# Mutating a minibinder against a YebC/PmpR family regulator

The target is a YebC/PmpR family DNA-binding transcriptional regulator from Carnobacteriaceae, or possibly one domain of it.

Target sequence: MEIALLLEITDFQQAVVYSPQTKKDYSVELTADQAELYQSMLESIENDEDVYVHFDKENMQLTYLDSE

Starting 80-residue minibinder: SSKANQLLANAMLQIKIAMKEPGLTVEEKGEKAYDEFIKKAGSKYAGMRNDIISLAKKYEQKSLKEAVKEGRKVVRKALQ

The two are predicted to dock like this:
């Protein structure tokens, strides 16, 4: 599991994320709720802030919080 | 920060899920969203309960976008 930069949400409910670890872009499928939420997060950015997400590359999905 | 984005995304996702429940008041939906949020976030963030209920109300009254804007303030304070 790694930190990735959320670049965009596509019309097909996919997040394009950049992994600084591998220096590659990945396209990750989202649920409709995730896509709407992350699109809202990107649209609410102020002062050139970035949206970072936890990316589970093994399962090709975004995660929300680490378990303690 | 990455943690702020995680807290925001989890809280708002739980609010979206809870808002689909028929037969609950918005306050009850907010409480349900908080309960699911705290399971993953941990008791460190128990002070966010009333804030999450307020975000649920904002979501219902305005929009997801307006609730997300307010939610950024909430998580920023929680991480201070």
């Amino acid at each position: 599991m790694e930190i990735a930069l959320l670049l965009e949400i596509t019309d097909f409910q996919q997040a394009v994320v950049y992994s600084p670890q591998t220096k590659k872009d990945y396209s990750v499928e989202l649920t409709a709720d995730q896509a709407e939420l992350y699109q809202s997060m990107l649209e609410s950015i102020e002062n050139d802030e970035d949206v970072y997400v936890h990316f589970d590359k093994e399962n090709m999905q975004l995660t929300y919080l680490d378990s303690e | 920060s990455s943690k702020a984005n995680q807290l925001l995304a989890n809280a708002m996702l739980q609010i979206k899920i809870a808002m689909k429940e028929p037969g609950l008041t918005v306050e009850e939906k907010g409480e349900k969203a908080y309960d699911e949020f705290i399971k993953k976030a941990g008791s460190k963030y128990a002070g966010m309960r009333n804030d999450i209920i307020s975000l649920a109300k904002k979501y219902e009254q305005k929009s997801l976008k307006e609730a997300v804007k307010e939610g950024r303030k909430v998580v920023r304070k929680a991480l201070q």

The site on the target combines a helix running from Asp33 to Ser44, strand residues including Ile3 and His54, and a loop bearing Tyr64 and Leu65. The binder meets it mainly with helices 1 and 4.

All structures and effects are computed from structure predictions, and none is measured. Each mutant is compared with the template, the best design so far.

## Lysine 16 to asparagine

In binder helix 1, Lys16 forms salt bridges with target Asp33 and Glu36. With asparagine here, predicted affinity is higher, and the mutant becomes the template.

Asn16 hydrogen-bonds to both acids and to the Asp33 backbone. The shorter side chain may let the helices sit closer, since binder Leu13 now reaches target Gln34 and binder Ile17 reaches target Asp33.

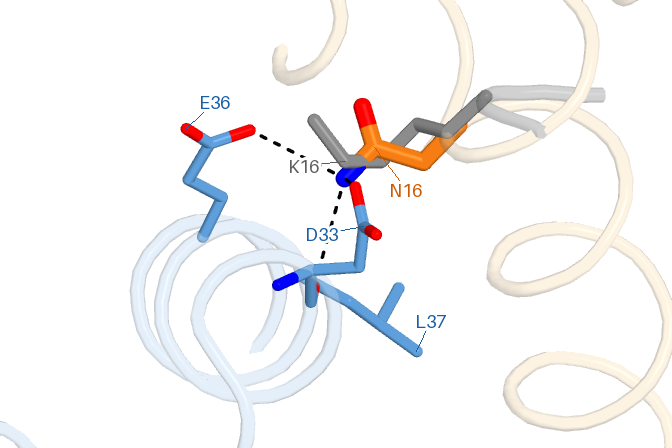
Lysine 16 (gray) to asparagine (orange), with target Asp33, Glu36 and Leu37 in blue. Here and below, any dashes link polar atoms that lie close in one sampled model; the description keeps to bonds found in a majority of the models.

## Serine 2 to asparagine

Binder Ser2, at the start of helix 1, rests against target Tyr52. Asparagine leaves computed binding about the same, and the template stays.

Asn2 adds contact with target Ile3, perhaps offset by a lost hydrogen bond between binder Asn5 and the target Asp50 backbone.

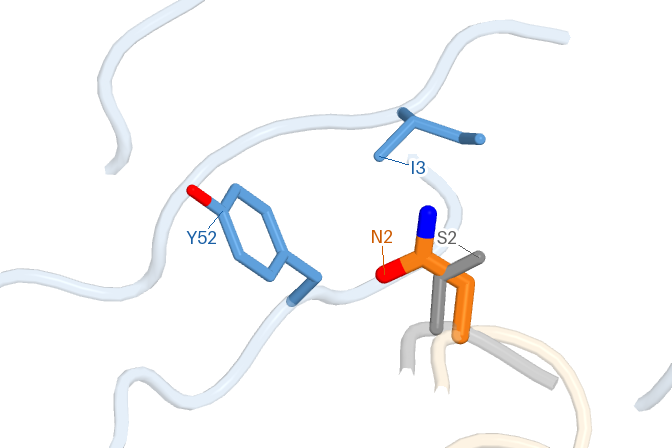
Serine 2 to asparagine, with target Ile3 and Tyr52.

## Asparagine 10 to phenylalanine

Asn10 in binder helix 1 touches target Tyr64. The predicted effect of phenylalanine is neutral, so it is not adopted.

The ring covers both Tyr64 and Leu65 of the target loop, but binder Ser2 and Asn5 lose contacts, which may cancel the benefit.

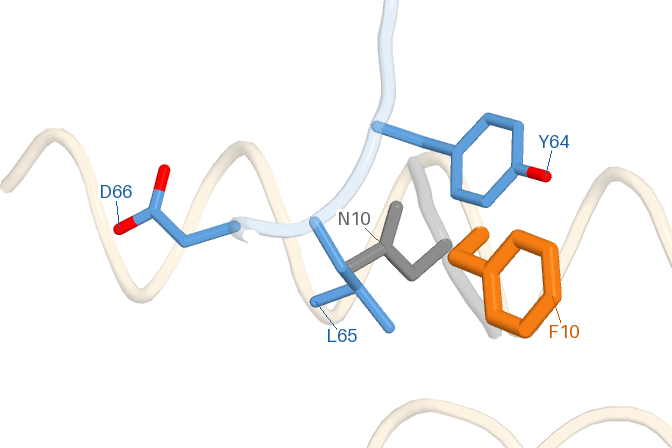
Asparagine 10 to phenylalanine, with target Tyr64, Leu65 and Asp66.

## Asparagine 10 to phenylalanine and arginine 72 to lysine

This mutant replaces binder Asn10, beside target Tyr64, and Arg72 in binder helix 4, which hydrogen-bonds to target Ser44 and the Met41 backbone. Predicted affinity holds level, and neither mutation is kept.

Phe10 again spans the loop, while Lys72 bonds to the Ser44 backbone and releases Met41, apparently an even trade overall.

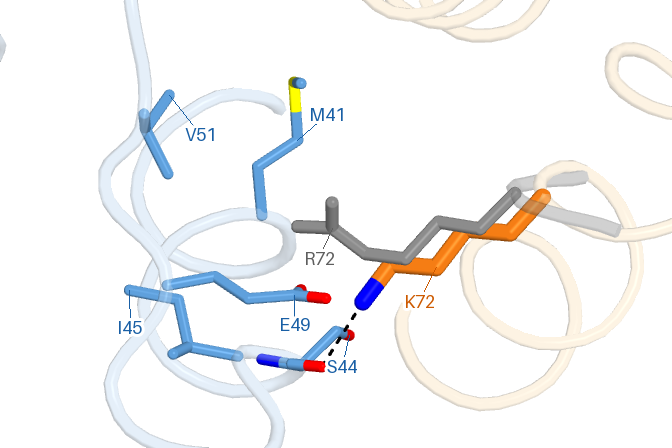
Arginine 72 to lysine, with target Met41, Ser44 and Glu49.

## Glutamine 6 to tyrosine

Gln6 in binder helix 1 hydrogen-bonds to target His54 and lies against Leu65. Computed binding is essentially unchanged with tyrosine, so glutamine stays.

Tyr6 touches more of the target loop and bonds to the Tyr64 backbone, which may compensate for losing the His54 bond.

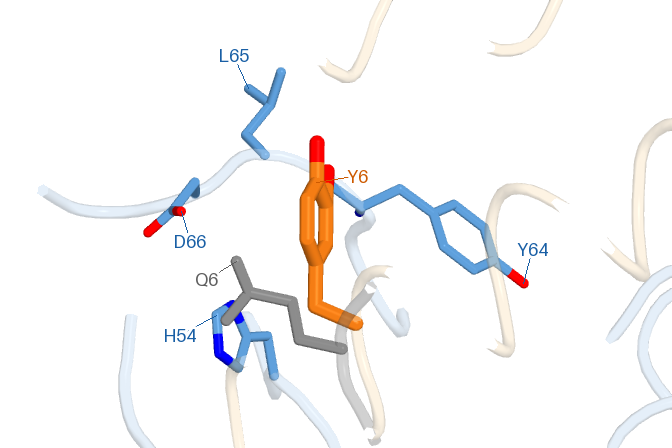
Glutamine 6 to tyrosine, with target His54, Tyr64, Leu65 and Asp66.

## Lysine 40 to glutamine

Lys40 in binder helix 2 leans on target Tyr64 and shares a backbone hydrogen bond with Ser67. Glutamine brings no predicted gain or loss and is set aside.

Gln40 only grazes target Leu65 and Asp66, suggesting that the lysine's contacts contribute little.

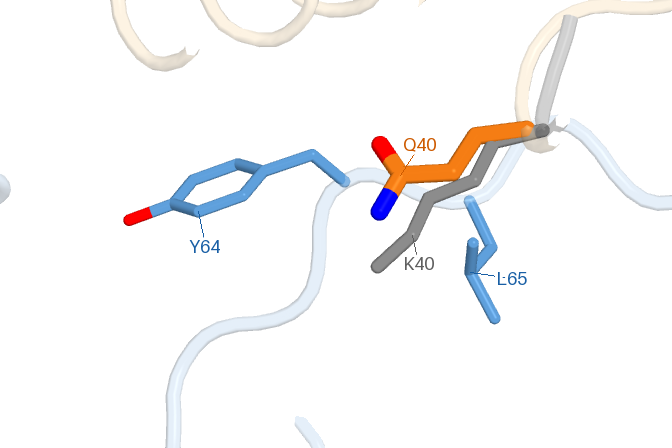
Lysine 40 to glutamine, with target Tyr64 and Leu65.

## Asparagine 10 to phenylalanine and glutamine 61 to alanine

Binder Asn10 touches target Tyr64, whereas Gln61 in binder helix 3 has no lasting target contact. Together the mutations have a neutral predicted effect, leaving the template in place.

Phe10 adds target Leu65, and Ala61 stays off the interface. Binder Gln6 and Ala9 gain contacts while Ser2, Asn5 and Lys40 lose some, plausibly balancing out.

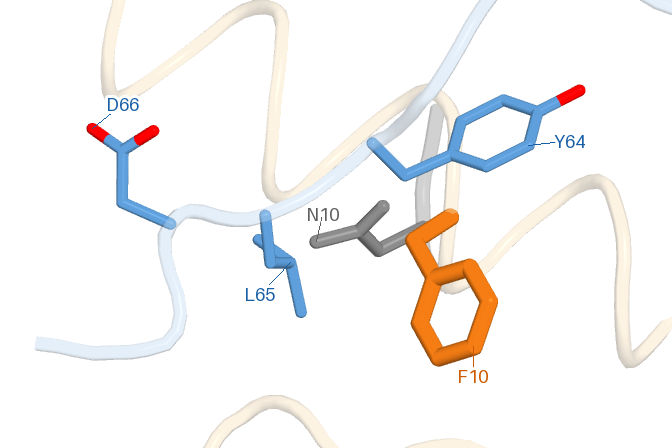
Asparagine 10 to phenylalanine, with target Tyr64, Leu65 and Asp66.

## Leucine 64 to asparagine

Leu64 in binder helix 4 sits against target Glu36 and Ser40. Asparagine causes a large predicted loss and is discarded.

The complex can no longer be modelled reliably, so its contacts are unknown. Asparagine is polar and a poor helix former, and may disturb both the packing and helix 4 itself.

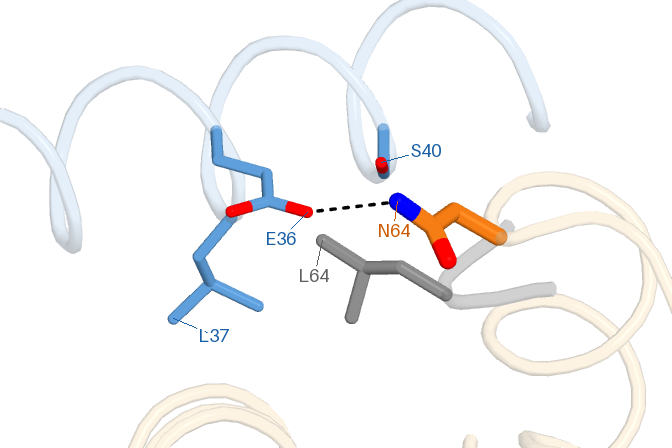
Leucine 64 to asparagine, with target Glu36, Leu37 and Ser40.

## Alanine 41 to histidine

Ala41 in binder helix 2 makes only glancing contact with target Ser67. Computed binding goes down sharply with histidine, so alanine remains.

No dependable binding arrangement emerges. The small original contact does not explain this, although the ring may crowd the binder's own fold or the target.

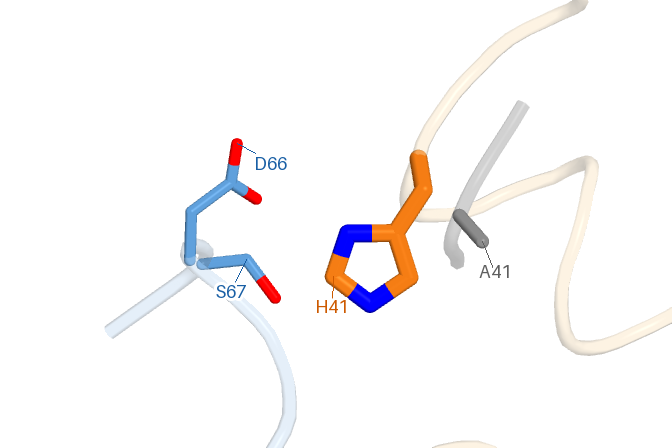
Alanine 41 to histidine, with target Asp66 and Ser67.

## Leucine 13 to isoleucine

Leu13 in binder helix 1 nestles among target Asp33, Gln34, Leu37 and Tyr64. Predicted affinity is lower with isoleucine, and the template keeps leucine.

Ile13 misses target Gln34, and binder Lys40 leaves target Tyr64. Branching nearer the backbone probably fits this space less well, even though the side chains have the same size.

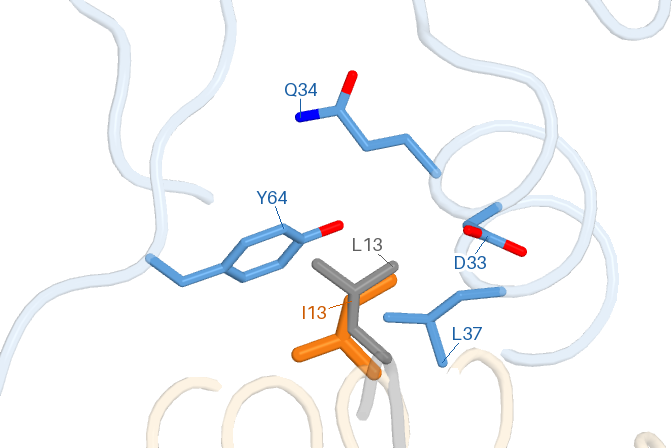
Leucine 13 to isoleucine, with target Asp33, Gln34, Leu37 and Tyr64.

## Lysine 3 to leucine and asparagine 10 to phenylalanine

In binder helix 1, Lys3 makes no persistent target contact, and Asn10 touches target Tyr64. The pair yields a predicted gain, and both mutations join Asn16 in the template.

Phe10 covers target Tyr64 and Leu65, and binder Ser2 now hydrogen-bonds to target His54. Phe10 alone is neutral, so Leu3 seems to matter, by itself or in combination. It still does not engage the target, but might stabilize or reposition helix 1.

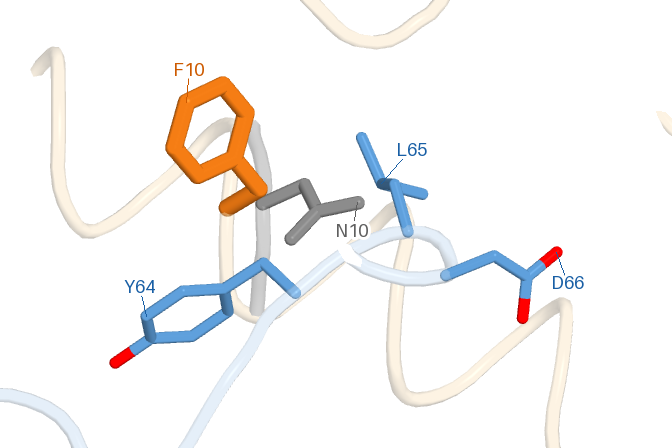
Asparagine 10 to phenylalanine, with target Tyr64, Leu65 and Asp66.

## Arginine 72 to lysine

Binder Arg72 still hydrogen-bonds to target Ser44 and the Met41 backbone. On this template the predicted effect of lysine is negative, so arginine stays.

Lys72 bonds to target Ser44 and forms a salt bridge with Glu49, but gives up Met41. That backbone bond may be worth more here, though the earlier neutral double mutant also lacks it, so its value seems to depend on context.

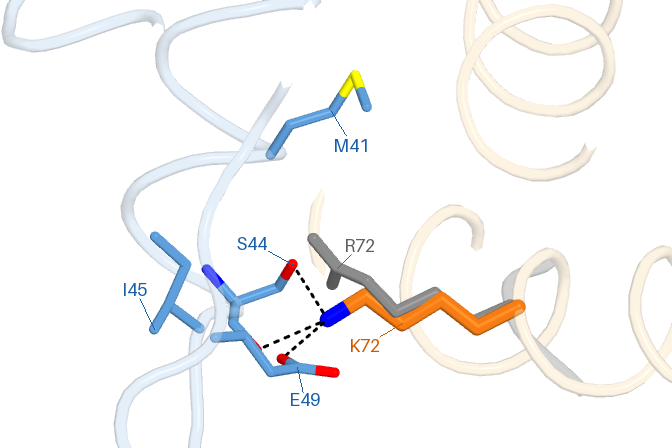
Arginine 72 to lysine, with target Met41, Ser44, Ile45 and Glu49.

## Serine 2 to asparagine, alongside Leu3 and Phe10

In the current template, binder Ser2 hydrogen-bonds to target His54. Computed binding goes up markedly with asparagine, and this mutant becomes the template.

Asn2 keeps the His54 bond and adds contact with target Ile3. On the earlier template, the same mutation is neutral and makes no His54 bond. Leu3 and Phe10 may position the helix so that asparagine can reach both partners.

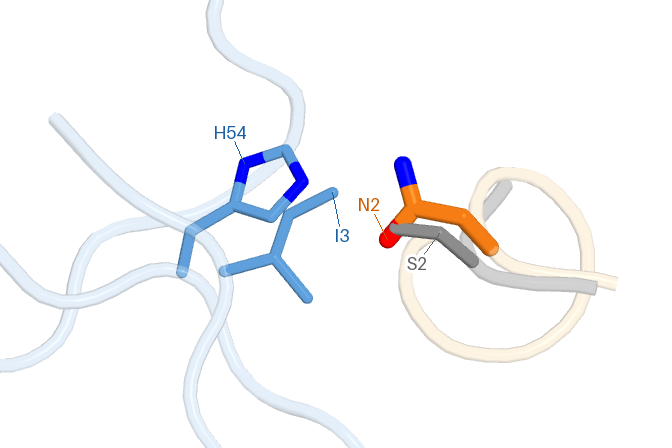
Serine 2 to asparagine, with target Ile3 and His54.

## Methionine 12 to alanine and leucine 64 to proline

Met12 in binder helix 1 contacts target Leu37, and binder Leu64 contacts target Glu36 and Ser40. Predicted affinity is far lower for the double mutant, which is dropped.

The binder's placement becomes uncertain. Alanine removes hydrophobic surface and proline can distort a helix, so either or both could be responsible.

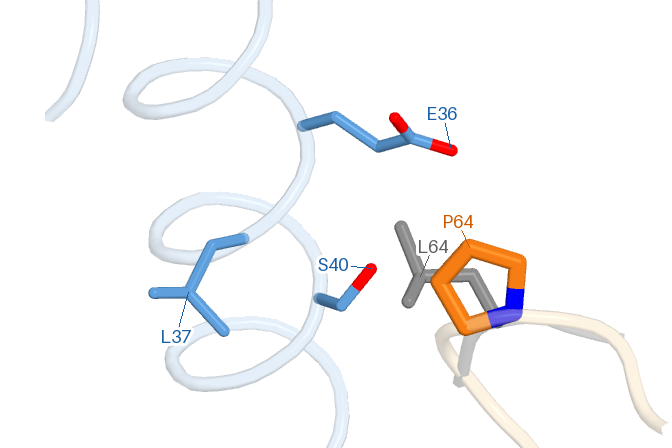
Leucine 64 to proline, with target Glu36, Leu37 and Ser40.

## Lysine 69 to arginine

Lys69 in binder helix 4 lies against target Ser44. Arginine makes no appreciable difference to computed binding and is not kept.

Arg69 merely brushes target Ser44 and Glu46, consistent with a peripheral position that accepts either positive side chain.

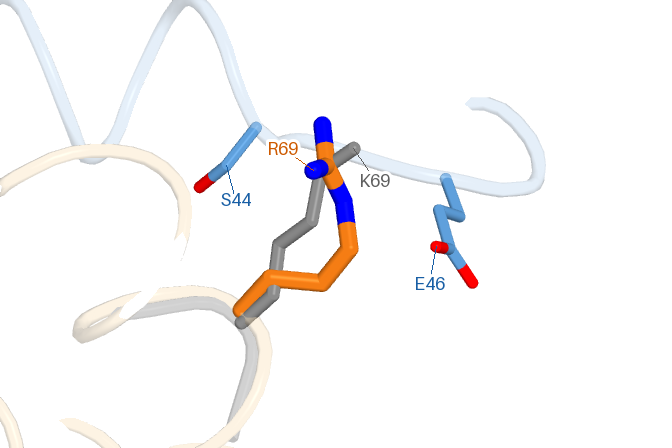
Lysine 69 to arginine, with target Ser44 and Glu46.

## Alanine 9 to leucine

Ala9 in binder helix 1 faces target Tyr38, Met41 and Tyr64. The predicted effect of leucine is strongly negative, and alanine is retained.

Leu9 keeps those partners and adds target Leu37, but binder Gln6 loses its bond to the target Leu65 backbone. The larger side chain probably acts as a wedge where a methyl group allows a close fit.

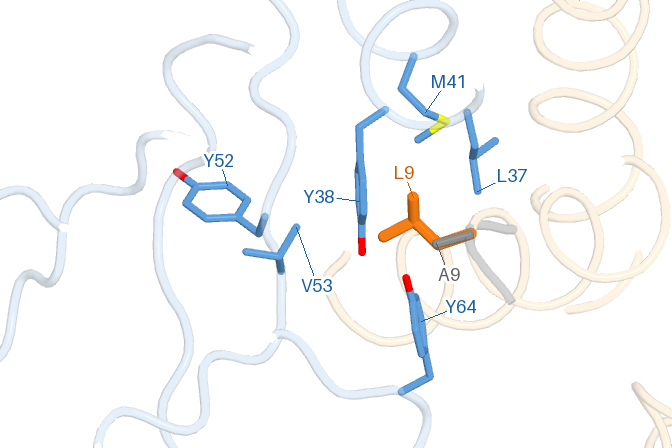
Alanine 9 to leucine, with target Leu37, Tyr38, Met41 and Tyr64.

## Glutamine 6 to arginine and phenylalanine 10 to glutamine

Binder Gln6 hydrogen-bonds to target His54 and the Leu65 backbone, while binder Phe10 covers target Tyr64 and Leu65. Replacing both gives a large predicted loss, and the template stands.

Arg6 makes neither bond, Gln10 scarcely reaches the loop, and binder Asn2 loses its His54 bond. Binder Leu13 and Lys40 also shed contacts. The interface appears to loosen broadly, but the roles of the two mutations cannot be separated.

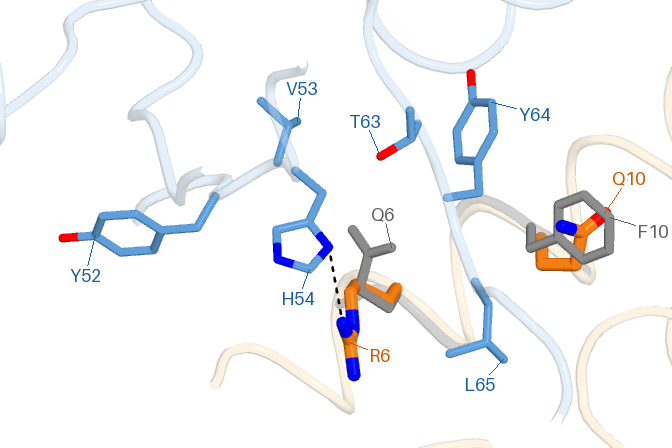
Glutamine 6 to arginine and phenylalanine 10 to glutamine, with target His54, Tyr64 and Leu65.

## The final design and what the target favors

The best design carries serine 2 to asparagine, lysine 3 to leucine, asparagine 10 to phenylalanine and lysine 16 to asparagine. Its predicted affinity is far higher than the starting design's, and its interface is modelled with confidence.

Final sequence: SNLANQLLAFAMLQINIAMKEPGLTVEEKGEKAYDEFIKKAGSKYAGMRNDIISLAKKYEQKSLKEAVKEGRKVVRKALQ

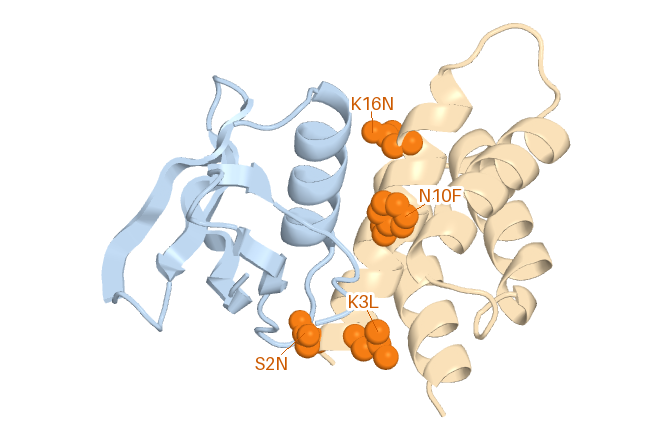
The final complex, with the target pale blue, the binder pale orange and the mutated side chains as orange spheres.

The predictions favor a binder whose helix 1 presents a small alanine at position 9, leucine at 13, and phenylalanine at 10 when paired with leucine at 3. Around this hydrophobic center they favor neutral hydrogen-bonding side chains: Asn2 and Gln6 toward target His54, and Asn16 toward target Asp33 and Glu36. In binder helix 4, they prefer Leu64 for packing and Arg72 for bonds to target Met41 and Ser44.

Binder positions 40, 61 and 69 tolerate the substitutions tried. The predictions argue against bulk at binder positions 9 and 41, isoleucine at 13, asparagine and probably proline at 64, and arginine at 6 combined with glutamine at 10.